The target is a ketosteroid isomerase-like protein from Bacteroidota, possibly a single domain of it. Its binding site combines helices, loops and a short piece of strand, and the binder is a nanobody.

Target sequence: MSTKELVEKYFDAIINGRFEEISMYQSPSYVRWISGEGSWPFGGFQDEQRMAQIFGIIRERFPDGLKITINSIIVEGNKAVVQIRNYAKRIDGRIYDNQIVFLITVENGLITEQKEFLDTIMVNELFCGTLT

Starting nanobody: QVQLVESGGGLVQAGGSLRLSCAASGSSISTYAVGWYRQAPGKQRDFLAVITSGGSTKYADSVKGRFTISRDNAKNTAYLQMNSLKVEDTAVYYCAAWRSLSGTLSYWGQGTQVTVSS

Modelled complex:
């Protein structure tokens, strides 16, 4: 399976909510990093507890879920860059509409690292700020 | 907390079979993916097979058709059936358990030696 095919299947599973399939594409040493360490509560390396908190915020604040659109995929060697649009309507009517770039590293046919770069002002305000 | 222990390794002639077990304790692994890996001396740890919590499987090309991963959640155990073994299958075999939606929380066993003689 090529790096491009692996990354396409991985994001297809995420976009369509087939979350149990994601583990087929991941190394057990898989790490997830989100930009903005020190700038908002969820910047930096993730662990299971931090990801559960993020998903809890999504369930509470965005009950219709996130709509993910892939805009671009660029692959070179064992790395991929994936640009998405991540859109959601918050329960109070505010709109989350974030342009996100992922840097994906693949080793031995498995994803080992995902770095996510996004508008941290928007995500901090809508995920972590007040809900009115 | 999950603790994993591999068993079933040993010496086997080429063409033979072994079944490895990955026994979990501490917590149920029913919500975890379980994978098998191996490491030969001086080599990187290589992926062999994974079974998801839902029972879907994926295999490395080098072992497709010879190895079968399975799980028994009632016994809190996963298995690797290895058939048609080759000398190049000689390695320490490890199991791992993890969940797909989090970052870096994974559990590894200590490994079991498999030696395939000609």

Residues are numbered sequentially along each chain, not by an antibody scheme. At the start, the nanobody's CDR2 loop lies against target Met24, its CDR3 loop reaches target residues including Phe19, Pro28, Glu48 and Phe55, and its framework touches target Pro28 and Leu110.

All structures and binding outcomes here are computed, with no affinity measurements behind them. Each mutant changes one nanobody residue in the baseline, the best design so far, and is compared with it.

## Position 57

What does valine in place of Thr57 do?

Prediction: The mutation is predicted to be tolerated, and the baseline stays. Both side chains only graze target Met24, so trading a hydroxyl for a methyl probably matters little at this CDR2 position.

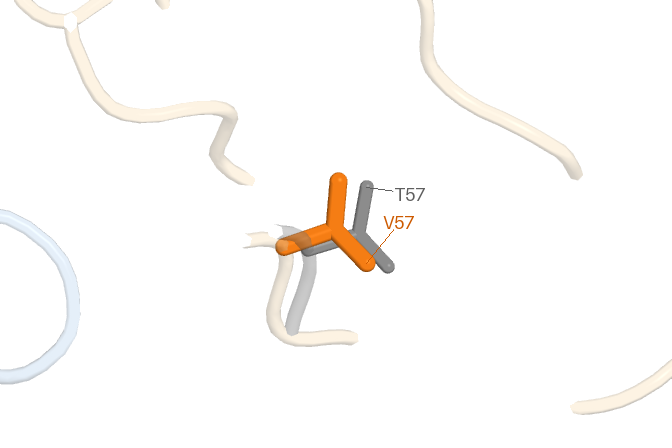
Valine in place of Thr57, with the old side chain gray and the new one orange; target residues, blue in close-ups, are too distant to appear. The close-ups each come from a single predicted structure, whose polar contacts are dashed; a bond that most other predictions lack is treated as absent in the text.

## Position 56

How does asparagine in place of Ser56 fare?

Prediction: Predicted affinity holds about level, and serine stays. The larger amide rests against target Met24 as serine does, finding no new partner.

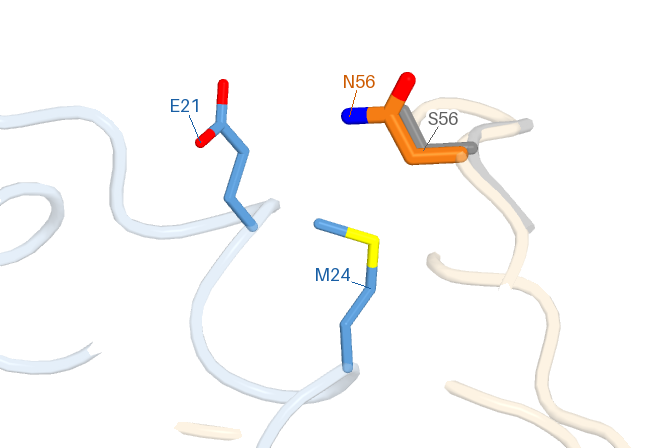
Asparagine in place of Ser56, beside target Glu21 and Met24.

## Position 100

What happens with aspartate in place of Ser100?

Prediction: This is predicted to impair binding and is not kept. The CDR3 serine fits against target Ile22 and Ser23 and hydrogen-bonds to the backbone of Phe19. A charged carboxylate may suit that niche poorly, but the mutant cannot be placed reliably, so its contacts are unknown.

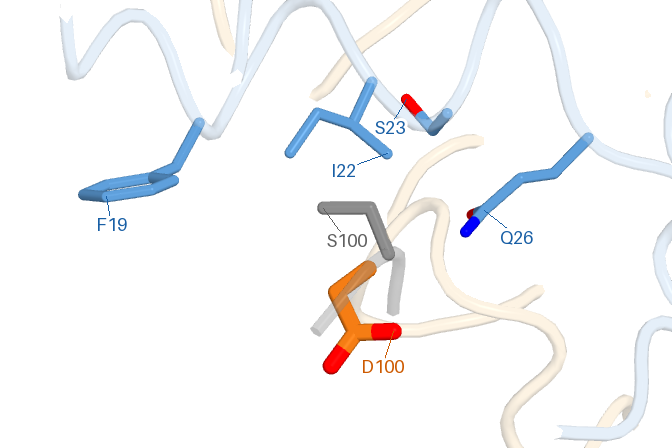
Aspartate in place of Ser100, laid onto the earlier design's pose, with target Phe19, Ile22, Ser23 and Gln26.

## Position 102

What comes of glycine in place of Ser102?

Prediction: Predicted affinity rises, and this mutant becomes the baseline. Serine simply leans on target Glu48, whereas glycine's backbone hydrogen-bonds to target Tyr30 and to the backbone of Glu48. Nanobody Trp98 also gains a hydrogen bond to target Gln26. Glycine's conformational freedom plausibly lets CDR3 settle into these bonds.

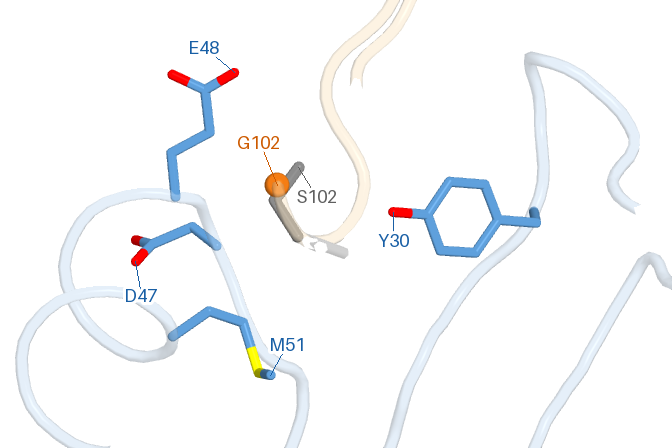
Glycine in place of Ser102, near target Tyr30, Asp47, Glu48 and Met51.

## Position 100 again

How does lysine in place of Ser100 compare?

Prediction: It is predicted to be severely damaging, and serine stays. No trustworthy pose emerges to compare with serine's bonds to target Phe19, Gln26 and Tyr30. Since both charges do poorly, the likely trouble is extra size or burying any charge here.

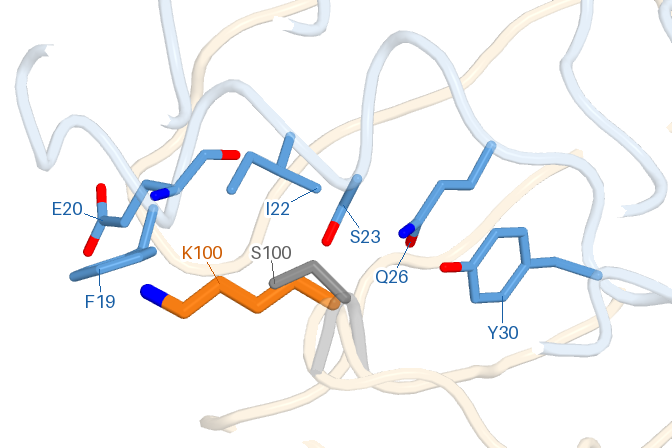
Lysine in place of Ser100, with target residues including Phe19, Ile22, Gln26 and Tyr30.

## Position 103

What is the effect of valine in place of Gly103?

Prediction: Predicted affinity falls, so glycine remains. Its backbone hydrogen bond to target Tyr30 gives way to valine's contacts with Gln46 and Asp47. Nanobody Trp98 loses target Ser23 and Gln26, and nanobody Ser100 also loses its bond to Gln26. The branched side chain seems to shift the loop.

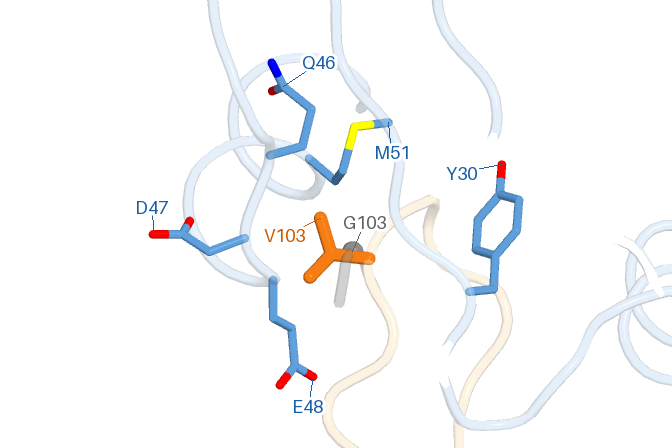
Valine in place of Gly103, with target residues including Tyr30, Gln46 and Asp47.

## Position 52

What does serine in place of Thr52 change?

Prediction: The mutation is predicted to be damaging and is set aside. Threonine lies against target Met24, while serine touches Glu20 instead, and nanobody Trp98 loses target Ser23 and Gln26. Threonine's methyl group probably gives the methionine a useful nonpolar surface.

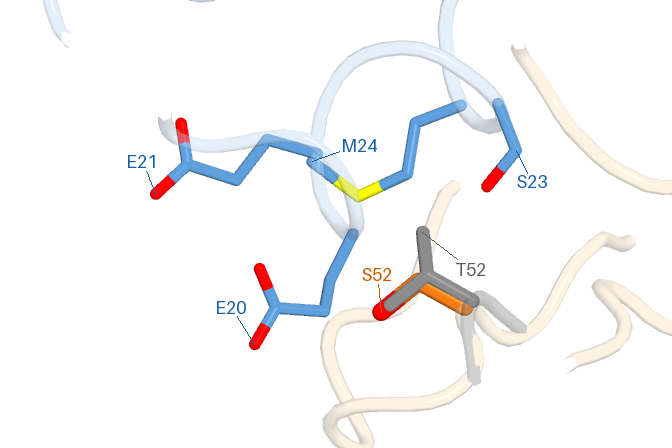
Serine in place of Thr52, near target Glu20, Glu21, Ser23 and Met24.

## Position 106

How does the nanobody respond to threonine in place of Ser106?

Prediction: Predicted affinity falls sharply, and the baseline stands. Both residues touch target Pro28 and hydrogen-bond to its backbone. Elsewhere, the bonds from nanobody Trp98 to target Gln26 and from nanobody Gly102 to target Glu48 disappear. The added methyl may disturb CDR3, though the contacts do not explain so large a drop.

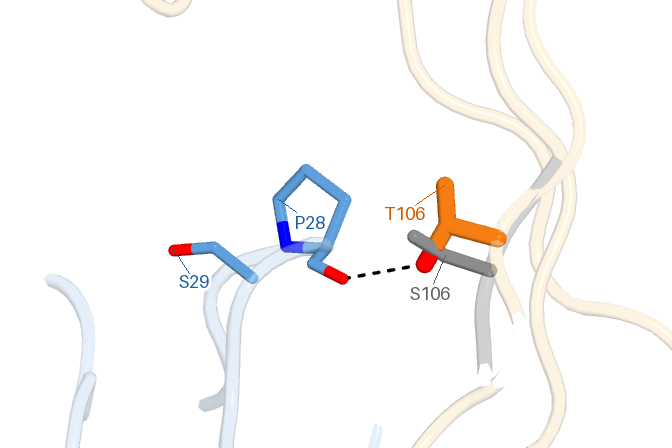
Threonine in place of Ser106, beside target Pro28 and Ser29.

## Position 53

What follows from threonine in place of Ser53?

Prediction: It is predicted to be tolerated, without displacing the baseline. Either residue merely brushes target Glu20. Nanobody Trp98 loses its bond to target Gln26 here too, which suggests that this bond alone decides little.

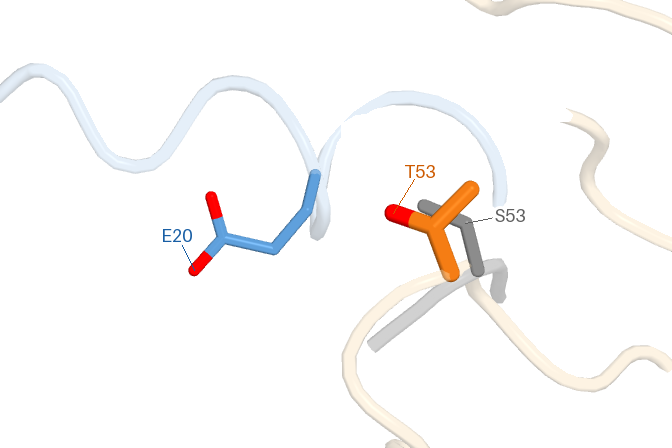
Threonine in place of Ser53, near target Glu20.

## Position 101

What does phenylalanine in place of Leu101 do?

Prediction: This is predicted to improve binding greatly, and it joins Gly102 in the baseline. Leucine touches target Phe19 and Phe55. Phenylalanine keeps both, reaches Ile22, Arg32 and Met51, and hydrogen-bonds through its backbone to target Tyr30. The ring appears to fill a largely hydrophobic pocket more completely. That seems to outweigh the contacts that nanobody Trp98, Ser100 and Gly102 lose with target Gln26, Ser23 and Glu48, respectively.

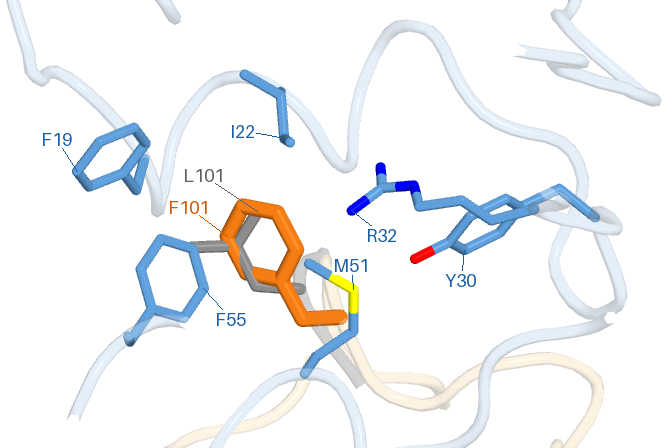
Phenylalanine in place of Leu101, with target Phe19, Ile22, Tyr30, Arg32, Met51 and Phe55.

## Position 58

How does arginine in place of Lys58 fare?

Prediction: The mutation is predicted to be advantageous and is carried forward. In the baseline, lysine lies on target Met24 and hydrogen-bonds to the backbone of Gly109. Arginine bonds to the backbones of both and also touches target Tyr25, probably because its broad guanidinium group can bridge separate carbonyls. Nanobody Trp98 regains target Gln26, and both Trp98 and its neighbor Arg99 now engage target Tyr30.

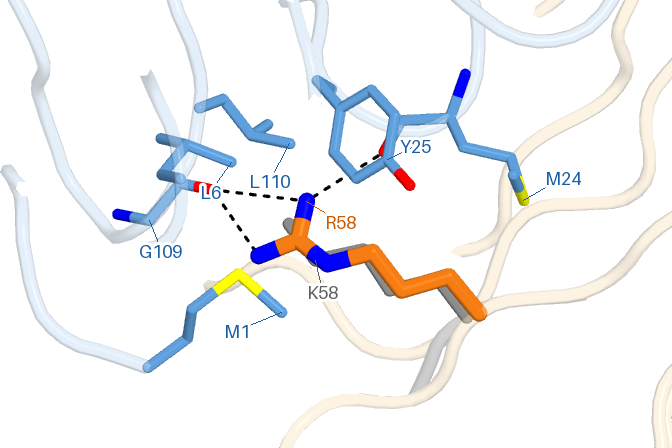
Arginine in place of Lys58, with target residues including Met24, Tyr25 and Gly109.

## Position 106 again

What happens with leucine in place of Ser106?

Prediction: Leucine is predicted to impair binding and is not adopted. In this baseline, serine simply rests on target Pro28. Leucine adds target Ser29, while nanobody Gly54 and Gly102 gain backbone bonds to target Glu20 and Glu48, respectively. These gains leave the outcome unexplained, but together with the threonine mutant it suggests a preference for a small residue.

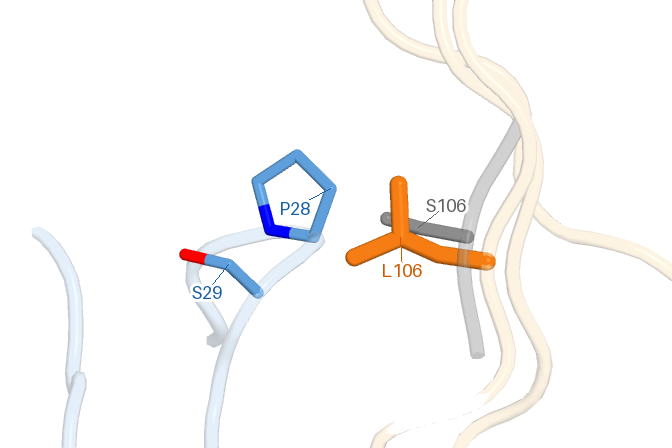
Leucine in place of Ser106, beside target Pro28 and Ser29.

## Position 98

What is the effect of asparagine in place of Trp98?

Prediction: Predicted affinity falls steeply, so tryptophan stays. Its indole spans target Ser23, Pro28 and Tyr30 and hydrogen-bonds to Gln26, whereas asparagine hardly reaches that surface. Nanobody Arg99 and Ser100 lose backbone bonds to target Tyr30, and Ser100 also to target Arg32. New hydrogen bonds from nanobody Ser53, Ser100 and Ser106 do not compensate. The large ring probably both covers the target and braces CDR3.

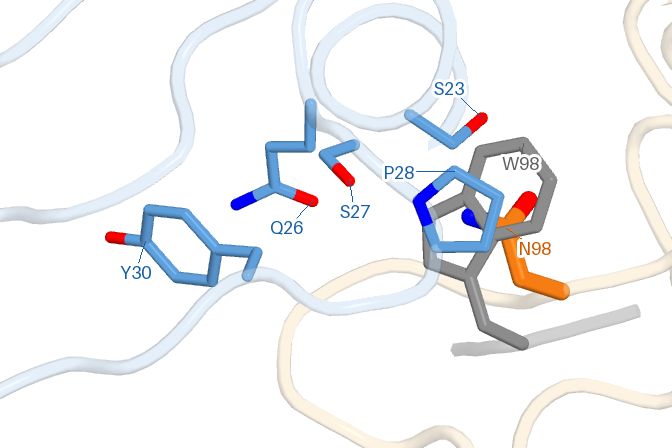
Asparagine in place of Trp98, with target Ser23, Gln26, Ser27, Pro28 and Tyr30.

## Position 99

How does lysine in place of Arg99 compare?

Prediction: Predicted affinity is essentially unchanged, and arginine remains. Lysine preserves the salt bridge with target Glu48 and the backbone bond to target Tyr30, so either long, positive side chain appears to serve.

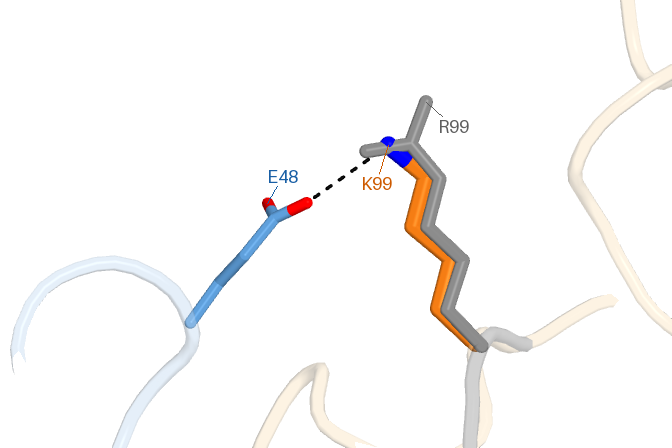
Lysine in place of Arg99, beside target Glu48.

## Position 58 again

What comes of serine in place of Arg58?

Prediction: This mutation is predicted to be highly damaging, and the baseline keeps arginine. Serine still touches target Met24 but loses Tyr25 and the hydrogen bonds to the Met24 and Gly109 backbones. It is presumably too short to cross a gap that lysine and arginine can span.

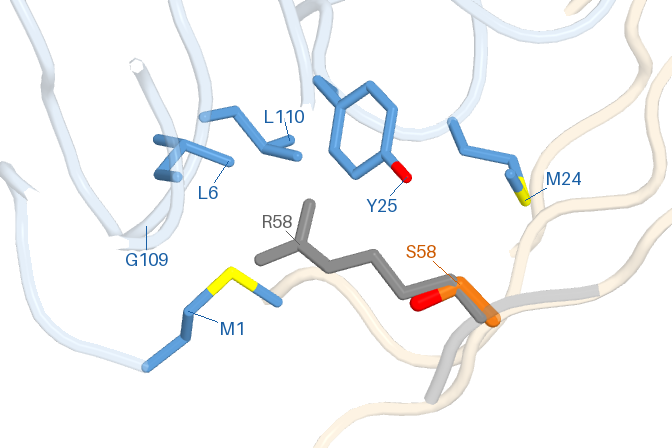
Serine in place of Arg58, with target residues including Met24, Tyr25 and Gly109.

## Which design ranks highest?

The best design has arginine in place of Lys58, phenylalanine in place of Leu101 and glycine in place of Ser102. It is predicted to bind far better than the starting nanobody, and its interface is modelled with confidence.

Final nanobody: QVQLVESGGGLVQAGGSLRLSCAASGSSISTYAVGWYRQAPGKQRDFLAVITSGGSTRYADSVKGRFTISRDNAKNTAYLQMNSLKVEDTAVYYCAAWRSFGGTLSYWGQGTQVTVSS

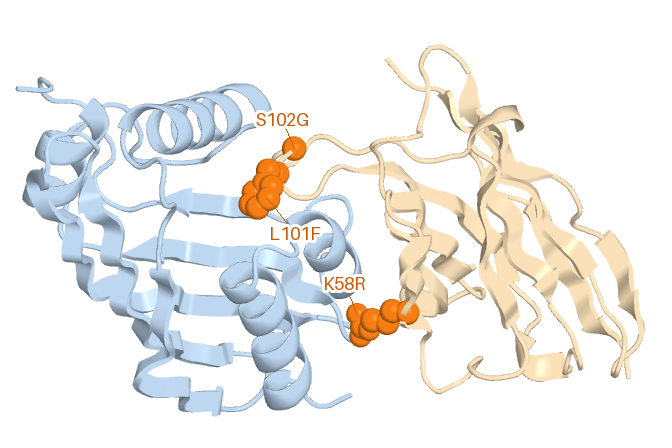
The final complex, with the target pale blue, the nanobody pale orange and side chains that differ from the start as orange spheres.

## What does this target want from a binder?

The predictions favor aromatic anchors in CDR3: Trp98 across target Ser23, Pro28 and Tyr30, and Phe101 among target Phe19, Ile22, Met51 and Phe55. Around them, they favor a small serine at 100 and glycines at 102 and 103, which probably let the loop's backbone bond to target Tyr30. Either arginine or lysine at 99 pairs with target Glu48.

In CDR2, the predicted preference is for threonine at 52 against target Met24 and arginine at 58 reaching the target backbone at Met24 and Gly109. Nanobody positions 53, 56 and 57 accept the conservative mutations tried, with no clear gain.

The predictions argue against larger, charged residues at 100, added bulk at 103 or 106, and smaller side chains at 52, 58 or 98.